Interviewer: The binder covers a mostly helical surface near the C-terminal end of a gammaproteobacterial 8-oxo-dGTP diphosphatase, where alanines and valines form a nonpolar patch bordered by polar and charged residues.

The target sequence is: MKVIDVAVGVIKREQEIYISKRAADLHQGGKWEFPGGKQESGETSAQALTRELKEEVGIQVIHIQDYMLIEHDYGDKCVRLHIQLVDKFSGEPTHLEGQISRWVNIAQLTDFDFPAANVAIVAKLQQEFL

The starting design, a 76-residue minibinder, is: GEPMSNFSAGQQRVVRVILRWMRRVIEREGSVDREESLREARSTLEAVFSDPREVQRMVDFLADEAAREFGPERFR

This is the structural model for those sequences.
Amino acid sequence: MKVIDVAVGVIKREQEIYISKRAADLHQGGKWEFPGGKQESGETSAQALTRELKEEVGIQVIHIQDYMLIEHDYGDKCVRLHIQLVDKFSGEPTHLEGQISRWVNIAQLTDFDFPAANVAIVAKLQQEFL
Amino acid sequence: GEPMSNFSAGQQRVVRVILRWMRRVIEREGSVDREESLREARSTLEAVFSDPREVQRMVDFLADEAAREFGPERFR
Repeated sequence: MKVIDVAVGVIKREQEIYISKRAADLHQGGKWEFPGGKQESGETSAQALTRELKEEVGIQVIHIQDYMLIEHDYGDKCVRLHIQLVDKFSGEPTHLEGQISRWVNIAQLTDFDFPAANVAIVAKLQQEFL
Repeated sequence: GEPMSNFSAGQQRVVRVILRWMRRVIEREGSVDREESLREARSTLEAVFSDPREVQRMVDFLADEAAREFGPERFR
């Protein structure tokens, strides 16, 4: 069984969350996602997310905390999503890889189509902050 | 089945998020798999709520409500 650890960032400013849509998902109707990426050897989830957010969206993380752990078993691999809340950062998020991105009010996150794996993130955000 | 009003406001909100997700799957694909969607629903509820008895109550509600709302051809 291969285990893949992925760091996922819930970037929050007041009541808004930063989300993006991968260009590679054009065949799947353009589903939305939270920024992040695979953890590299020797990284903690917080280190991986800090690196990924600087690379992908151009922000410097100031405050980060564990939020959720979501596991998905795909048969021959297991993906562990380490969801972390980023509520203090410097810079303005801009997707540096050309993906479409938006700030979305937490109350309106259910208006966006997310993969099943990410529905729990939306649910927890709405339960905690609405 | 048990009515929605027996659940807390926070529980009702999460149950509605899950139902909305099921509707989207049905709109895209014509149907949603009953067993798979309820497993995803349980996983979502477990990520938000800690009491397994309350999680099971919400899963049971979702199964009943999805069967009633979507019917046997779309929730199977």

How do they meet?

Designer: The structures and outcomes here are all computed rather than measured, with effects on binding inferred from how each predicted interface scores. The binder's first helix lays Val14, Val17 and Trp21 against the target, flanked by arginines. Its second helix adds Thr44 and Val48. Each variant is compared with the reference, meaning the best design so far.

Interviewer: The first step is Val48→Trp. This valine rests against the target's Ala123, Lys124 and Gln127. What happens?

Designer: The modelled interface deteriorates sharply, and the start remains the reference. The binder can no longer be placed reliably. Probably the indole ring needs more room than the facing target helix allows.

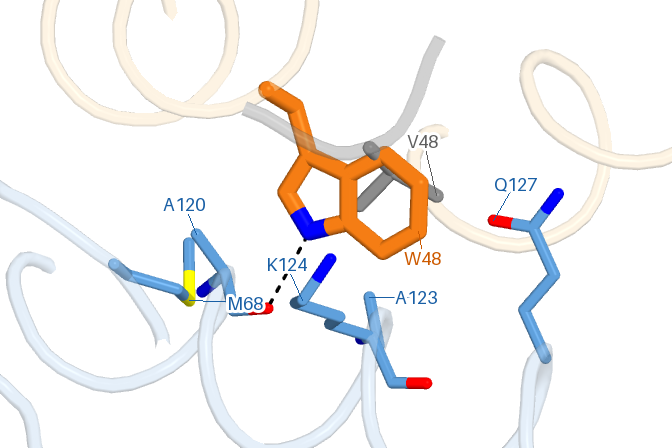
Val48→Trp is shown with the old side chain in gray, the new one in orange, and target residues including Ala123, Lys124 and Gln127 in blue. Dashes in these pictures mark polar contacts in a single prediction; only those that persist from model to model count as bonds in the text.

Interviewer: What about Arg20→Ser, on the first helix? The arginine touches the target's Thr110, hydrogen-bonds to its backbone and forms a salt bridge with Asp111.

Designer: It scores far above the start and becomes the reference. Serine keeps only the contact with Thr110, but binder Val17 now reaches target Val122, binder Glu40 meets Ala116, and binder Thr44 meets Val119. Removing the long side chain may let both helices settle onto the nonpolar patch, outweighing the lost salt bridge.

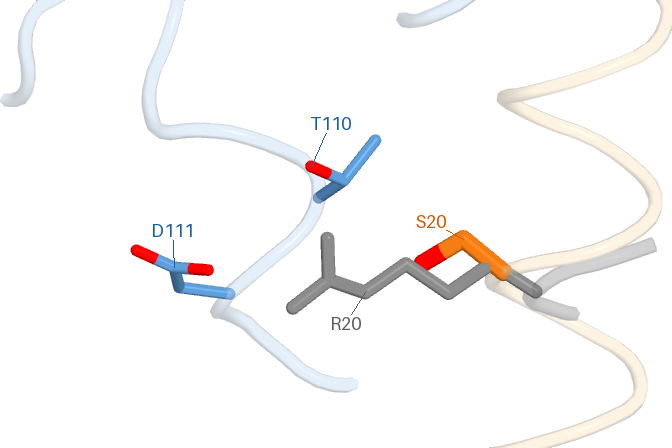
Arg20→Ser is shown beside target Thr110 and Asp111.

Interviewer: With Ser20 in place, take Arg13→Ala + Thr44→Tyr. Arg13 leans on the target's Leu130, and Thr44 on its Val119 and Ala120.

Designer: That pair scores far below the reference and gives no dependable binding arrangement. Tyrosine may crowd a close approach between helices, while alanine may be too short to reach Leu130. Their effects cannot be separated.

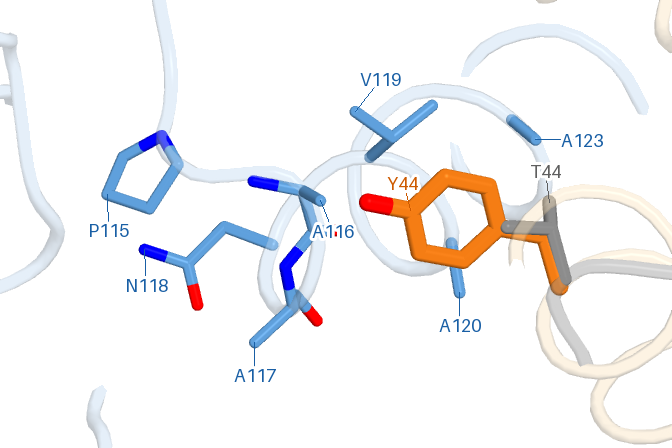
Thr44→Tyr is shown near target Ala116, Val119 and Ala120, with the variant laid onto the earlier design's pose.

Interviewer: And Val17→Trp + Arg24→Asn? Val17 touches target Thr110, Val122, Ala123 and Gln126. Arg24 lies along target Asp111, Phe112 and Asp113, hydrogen-bonding to the backbone of Thr110 and Asp111.

Designer: The modelled interface deteriorates greatly, leaving the binder's placement uncertain. Tryptophan is plausibly too large for so enclosed a position, though shortening residue 24 could contribute.

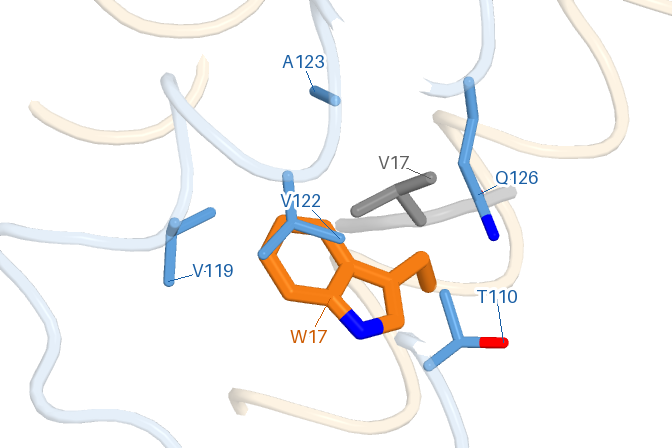
Val17→Trp is shown among target Thr110, Val119, Val122, Ala123 and Gln126.

Interviewer: Next is Trp21→His + Glu40→Gln, one substitution on each helix. Trp21 covers the target's Ala116 and Val119, and Glu40 also touches Ala116.

Designer: The modelled interface improves, and both substitutions are carried forward. Histidine keeps the tryptophan's partners with a smaller ring, while Gln40 only grazes Ala116. A compact ring may fit more easily, or removing a charge beside a nonpolar surface may help. Neither substitution is tested alone.

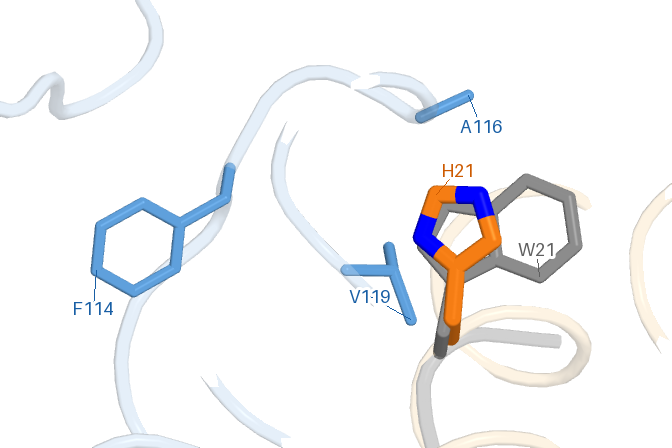
Trp21→His is shown with target Phe114, Ala116 and Val119.

Interviewer: How does Arg13→His + Thr44→Ile compare? In this reference, Arg13 contacts target Leu130 and Thr44 contacts target Ala120.

Designer: It scores below the reference and is dropped. His13 hydrogen-bonds to the target's Gln126, and Ile44 covers Val119 as well as Ala120. However, binder Val17 loses target Val122, Ala123 and Gln126, which suggests that the local gains come at the cost of central packing.

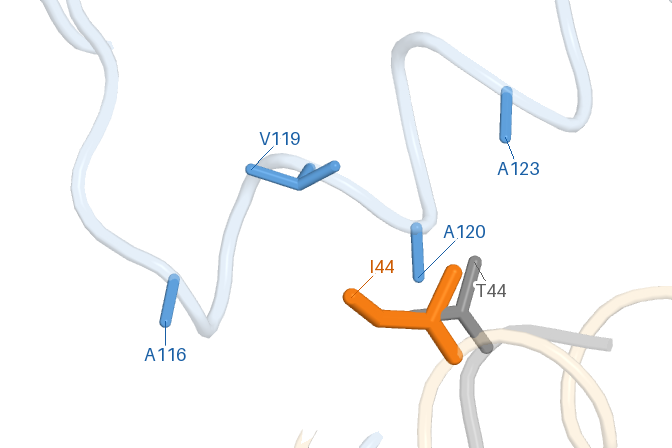
Thr44→Ile is shown facing target Ala116, Val119, Ala120 and Ala123.

Interviewer: Consider Arg24→Lys + Glu46→Arg. Arg24 hydrogen-bonds to the target's Thr110 backbone and touches Asp113. Glu46, on the second helix, has no consistent target partner.

Designer: The modelled interface is essentially unchanged, so the reference stays. Lysine keeps the arginine's contacts and adds target Asp111 and Phe112, and binder Ser20 gains a hydrogen bond to the Thr110 backbone. Arg46 finds no lasting partner either. One long, positive side chain seems able to replace another at position 24.

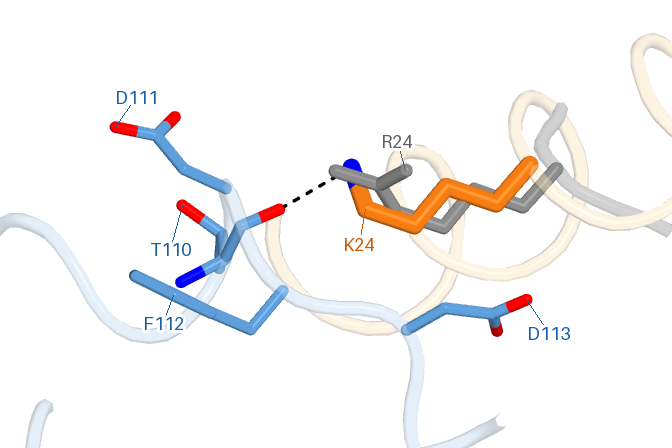
Arg24→Lys is shown alongside target Thr110, Asp111, Phe112 and Asp113.

Interviewer: What follows from Arg13→Val + Ala47→Phe? Arg13 rests on target Leu130, while Ala47, on the second helix, just brushes the target's Met68, Ala120 and Lys124.

Designer: The variant falls far below the reference. Val13 touches target Gln126, and Phe47 lies against target Met68, Ile70 and Ala120. Binder Ser20 and Arg24 also gain contacts. Apart from the loss of Leu130, the contacts offer little explanation.

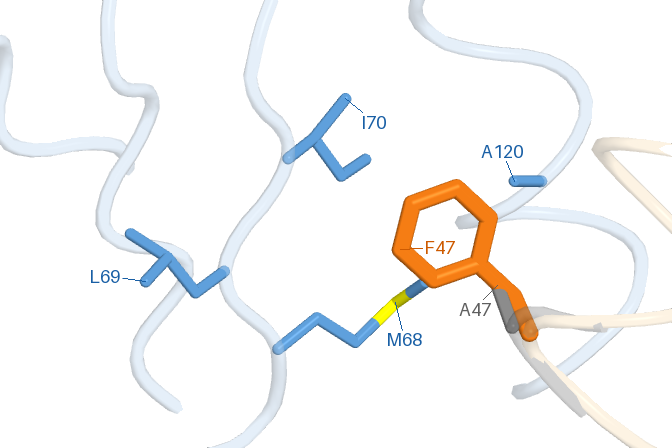
Ala47→Phe is shown near target Met68, Leu69, Ile70 and Ala120.

Interviewer: Then comes Arg13→Leu + Val17→Tyr. The arginine again starts on target Leu130, and the valine among target Thr110, Val122, Ala123 and Gln126.

Designer: Here the modelled interface deteriorates markedly. Leu13 trades Leu130 for Gln126, while Tyr17 gives up Gln126 and gains target Val119. The tyrosine ring may shift the first helix, or the arginine's reach may be missed.

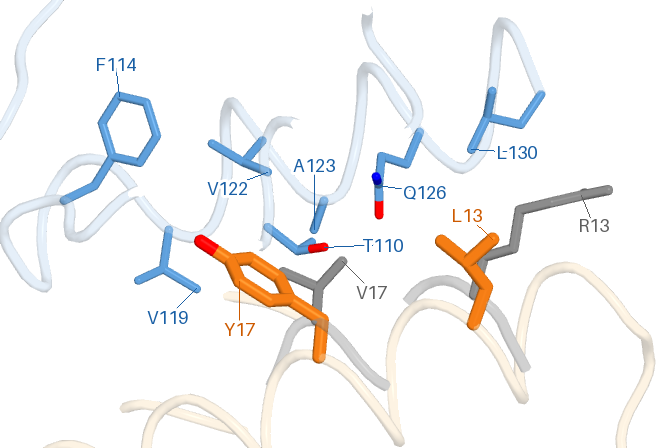
Arg13→Leu + Val17→Tyr is shown with target Thr110, Val119, Val122, Gln126 and Leu130.

Interviewer: What of Val14→Leu + Val17→Asn? Val14 sits against the target's Ala123 and Gln127, and Val17 shares Ala123 from one helical turn along.

Designer: This scores far below the reference, with no trustworthy docked arrangement. Asparagine would put a polar amide against nonpolar side chains, probably leaving its hydrogen-bonding groups unsatisfied. Leucine may also overfill position 14.

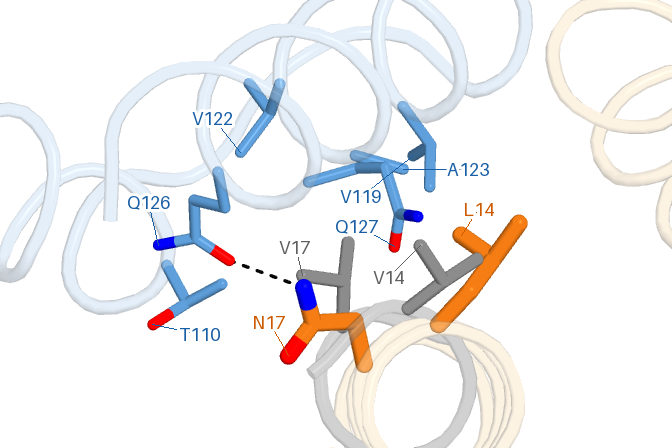
Val14→Leu + Val17→Asn is shown opposite target Val122, Ala123, Gln126 and Gln127.

Interviewer: And Val14→Asn + Thr44→Tyr, replacing the valine on target Ala123 and Gln127 and the threonine on target Ala120?

Designer: The modelled interface deteriorates severely, and no clear binding mode emerges. Both positions face target alanines, whose tiny side chains let helices approach closely. Burying an amide or inserting a large ring could each disrupt that fit.

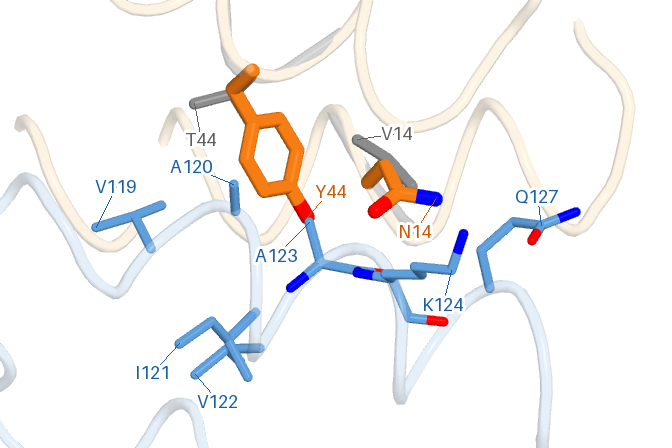
Val14→Asn + Thr44→Tyr is shown near target Ala120, Ala123 and Gln127, with the variant laid onto the earlier design's pose.

Interviewer: On the second helix, take Gln40→Leu + Val48→Ala. Gln40 skims target Ala116, and Val48 contacts target Ala123, Lys124 and Gln127.

Designer: The result is far below the reference. Leu40 still hardly reaches Ala116, Ala48 retains only Gln127, and binder Val17 loses target Gln126. Alanine likely leaves a gap. Together with the tryptophan result, this suggests that position 48 needs an intermediate size.

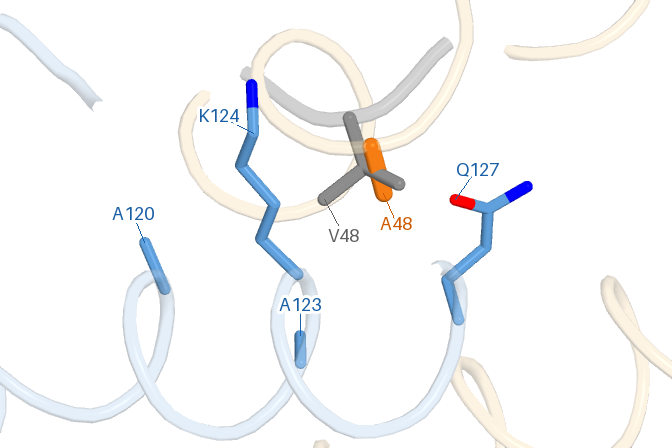
Val48→Ala is shown with target Ala120, Ala123, Lys124 and Gln127.

Interviewer: How about Arg24→Leu + Val32→Leu? Arg24 bonds to the target's Thr110 backbone and touches Asp113. Val32 lies in a binder loop without a regular target contact.

Designer: It scores about level with the reference, which is retained. Leu24 keeps Asp113 without the hydrogen bond, and Leu32 stays unengaged. Binder Gln40 settles onto target Ala116, while binder Phe49 leaves target Gln127. Position 24 apparently does not require a positive charge.

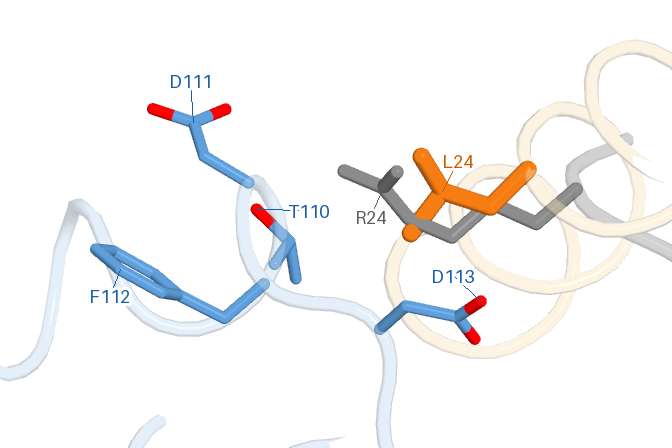
Arg24→Leu is shown beside target Thr110, Asp111, Phe112 and Asp113.

Interviewer: The next step is Val17→Thr + Arg24→Val. Val17 meets target Thr110, Val122, Ala123 and Gln126, and Arg24 meets Thr110 and Asp113.

Designer: The modelled interface deteriorates steeply, and the prediction cannot seat the binder with confidence. Threonine is close to valine in shape, so its hydroxyl may be unwelcome on the nonpolar patch. Valine at 24 could also matter, being short and less suited to a helix.

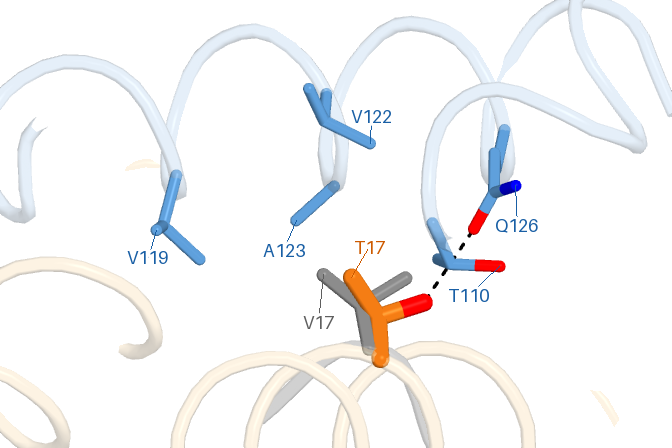
Val17→Thr is shown among target Thr110, Val119, Val122, Ala123 and Gln126.

Interviewer: What does Val14→Met do alone, where the valine touches target Ala123 and Gln127?

Designer: It scores far below the reference and yields no reliable complex. This time the effect belongs to position 14. Methionine is also nonpolar, so the site seems to need valine's compactness too.

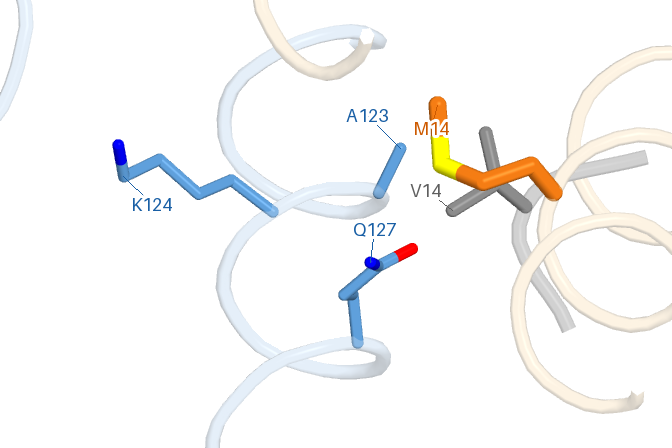
Val14→Met is shown facing target Ala123, Lys124 and Gln127.

Interviewer: And Val17→Leu + Arg24→Phe? Val17 still contacts target Thr110, Val122, Ala123 and Gln126, and Arg24 the Thr110 backbone and Asp113.

Designer: The pair scores above the reference and replaces it. Leu17 exchanges Gln126 for target Val119, and Phe24 spreads over target Asp111, Phe112 and Asp113. Binder Arg13 now touches Gln126 and hydrogen-bonds to target Gln127, which binder Phe49 releases, and binder Ser20 bonds to the Thr110 backbone. Leucine may fill the patch better while the ring covers its rim, but neither can be credited separately.

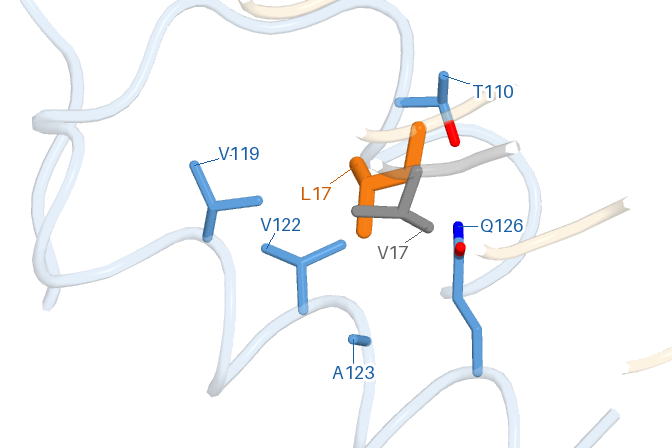
Val17→Leu is shown with target Thr110, Val119, Val122, Ala123 and Gln126.

Interviewer: From there, what about Leu17→Met? The leucine lies against target Thr110, Val119, Val122 and Ala123.

Designer: The modelled interface deteriorates greatly, so leucine stays. Methionine keeps those partners and adds target Gln126, while binder Arg28 loses its packing against target Lys31 and binder Val48 loses target Lys124. These changes hardly explain so large a drop, though a branched side chain may brace the site better than a flexible one.

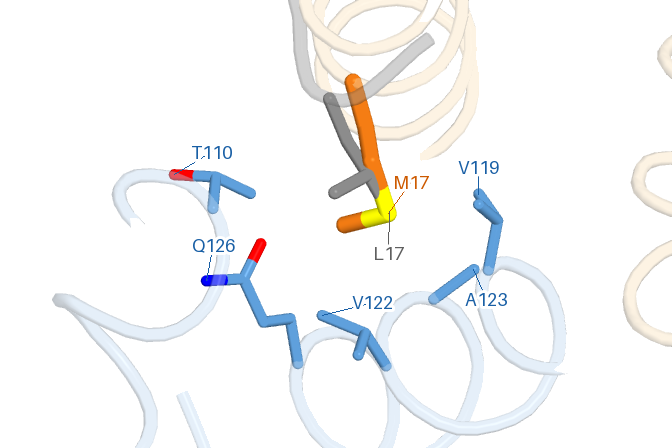
Leu17→Met is shown among target Thr110, Val119, Val122, Ala123 and Gln126.

Interviewer: Which design ranks highest overall?

Designer: The one carrying Val17→Leu + Arg20→Ser + Trp21→His + Arg24→Phe + Glu40→Gln. It scores far above the start, and its interface is predicted with confidence.

Its sequence is: GEPMSNFSAGQQRVVRLILSHMRFVIEREGSVDREESLRQARSTLEAVFSDPREVQRMVDFLADEAAREFGPERFR

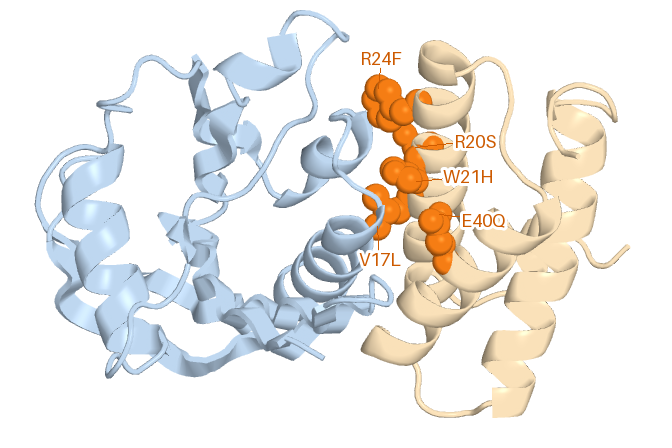
The whole final complex is shown with the target in pale blue, the binder in pale orange, and side chains that differ from the start as orange spheres.

Interviewer: So what does this target want from a binder?

Designer: The predictions favor closely sized side chains over the target's Val119, Ala120, Val122 and Ala123. On the binder, that means valines at 14 and 48, a branched nonpolar residue such as leucine at 17, and a compact threonine at 44.

Around the rim, they favor a small serine at 20, bonded to the target's Thr110 backbone, and histidine at 21, which in the final model also bonds to the target's Phe114 backbone. Position 24 is more tolerant, with phenylalanine in the best design and arginine, lysine or leucine also accommodated. Binder Arg13 reaches target Gln126, Gln127 and Leu130, and every variant replacing it scores lower, though always with another substitution present. Binder Arg28 forms a salt bridge with target Asp113 but is never varied.

The predictions disfavor methionine at 14 or 17 and tryptophan at 48. Paired substitutions also argue, less directly, against aromatic or polar residues at 17, asparagine or leucine at 14, larger residues at 44 and alanine at 48. Extra contacts at the edge seem to help little unless the central packing holds.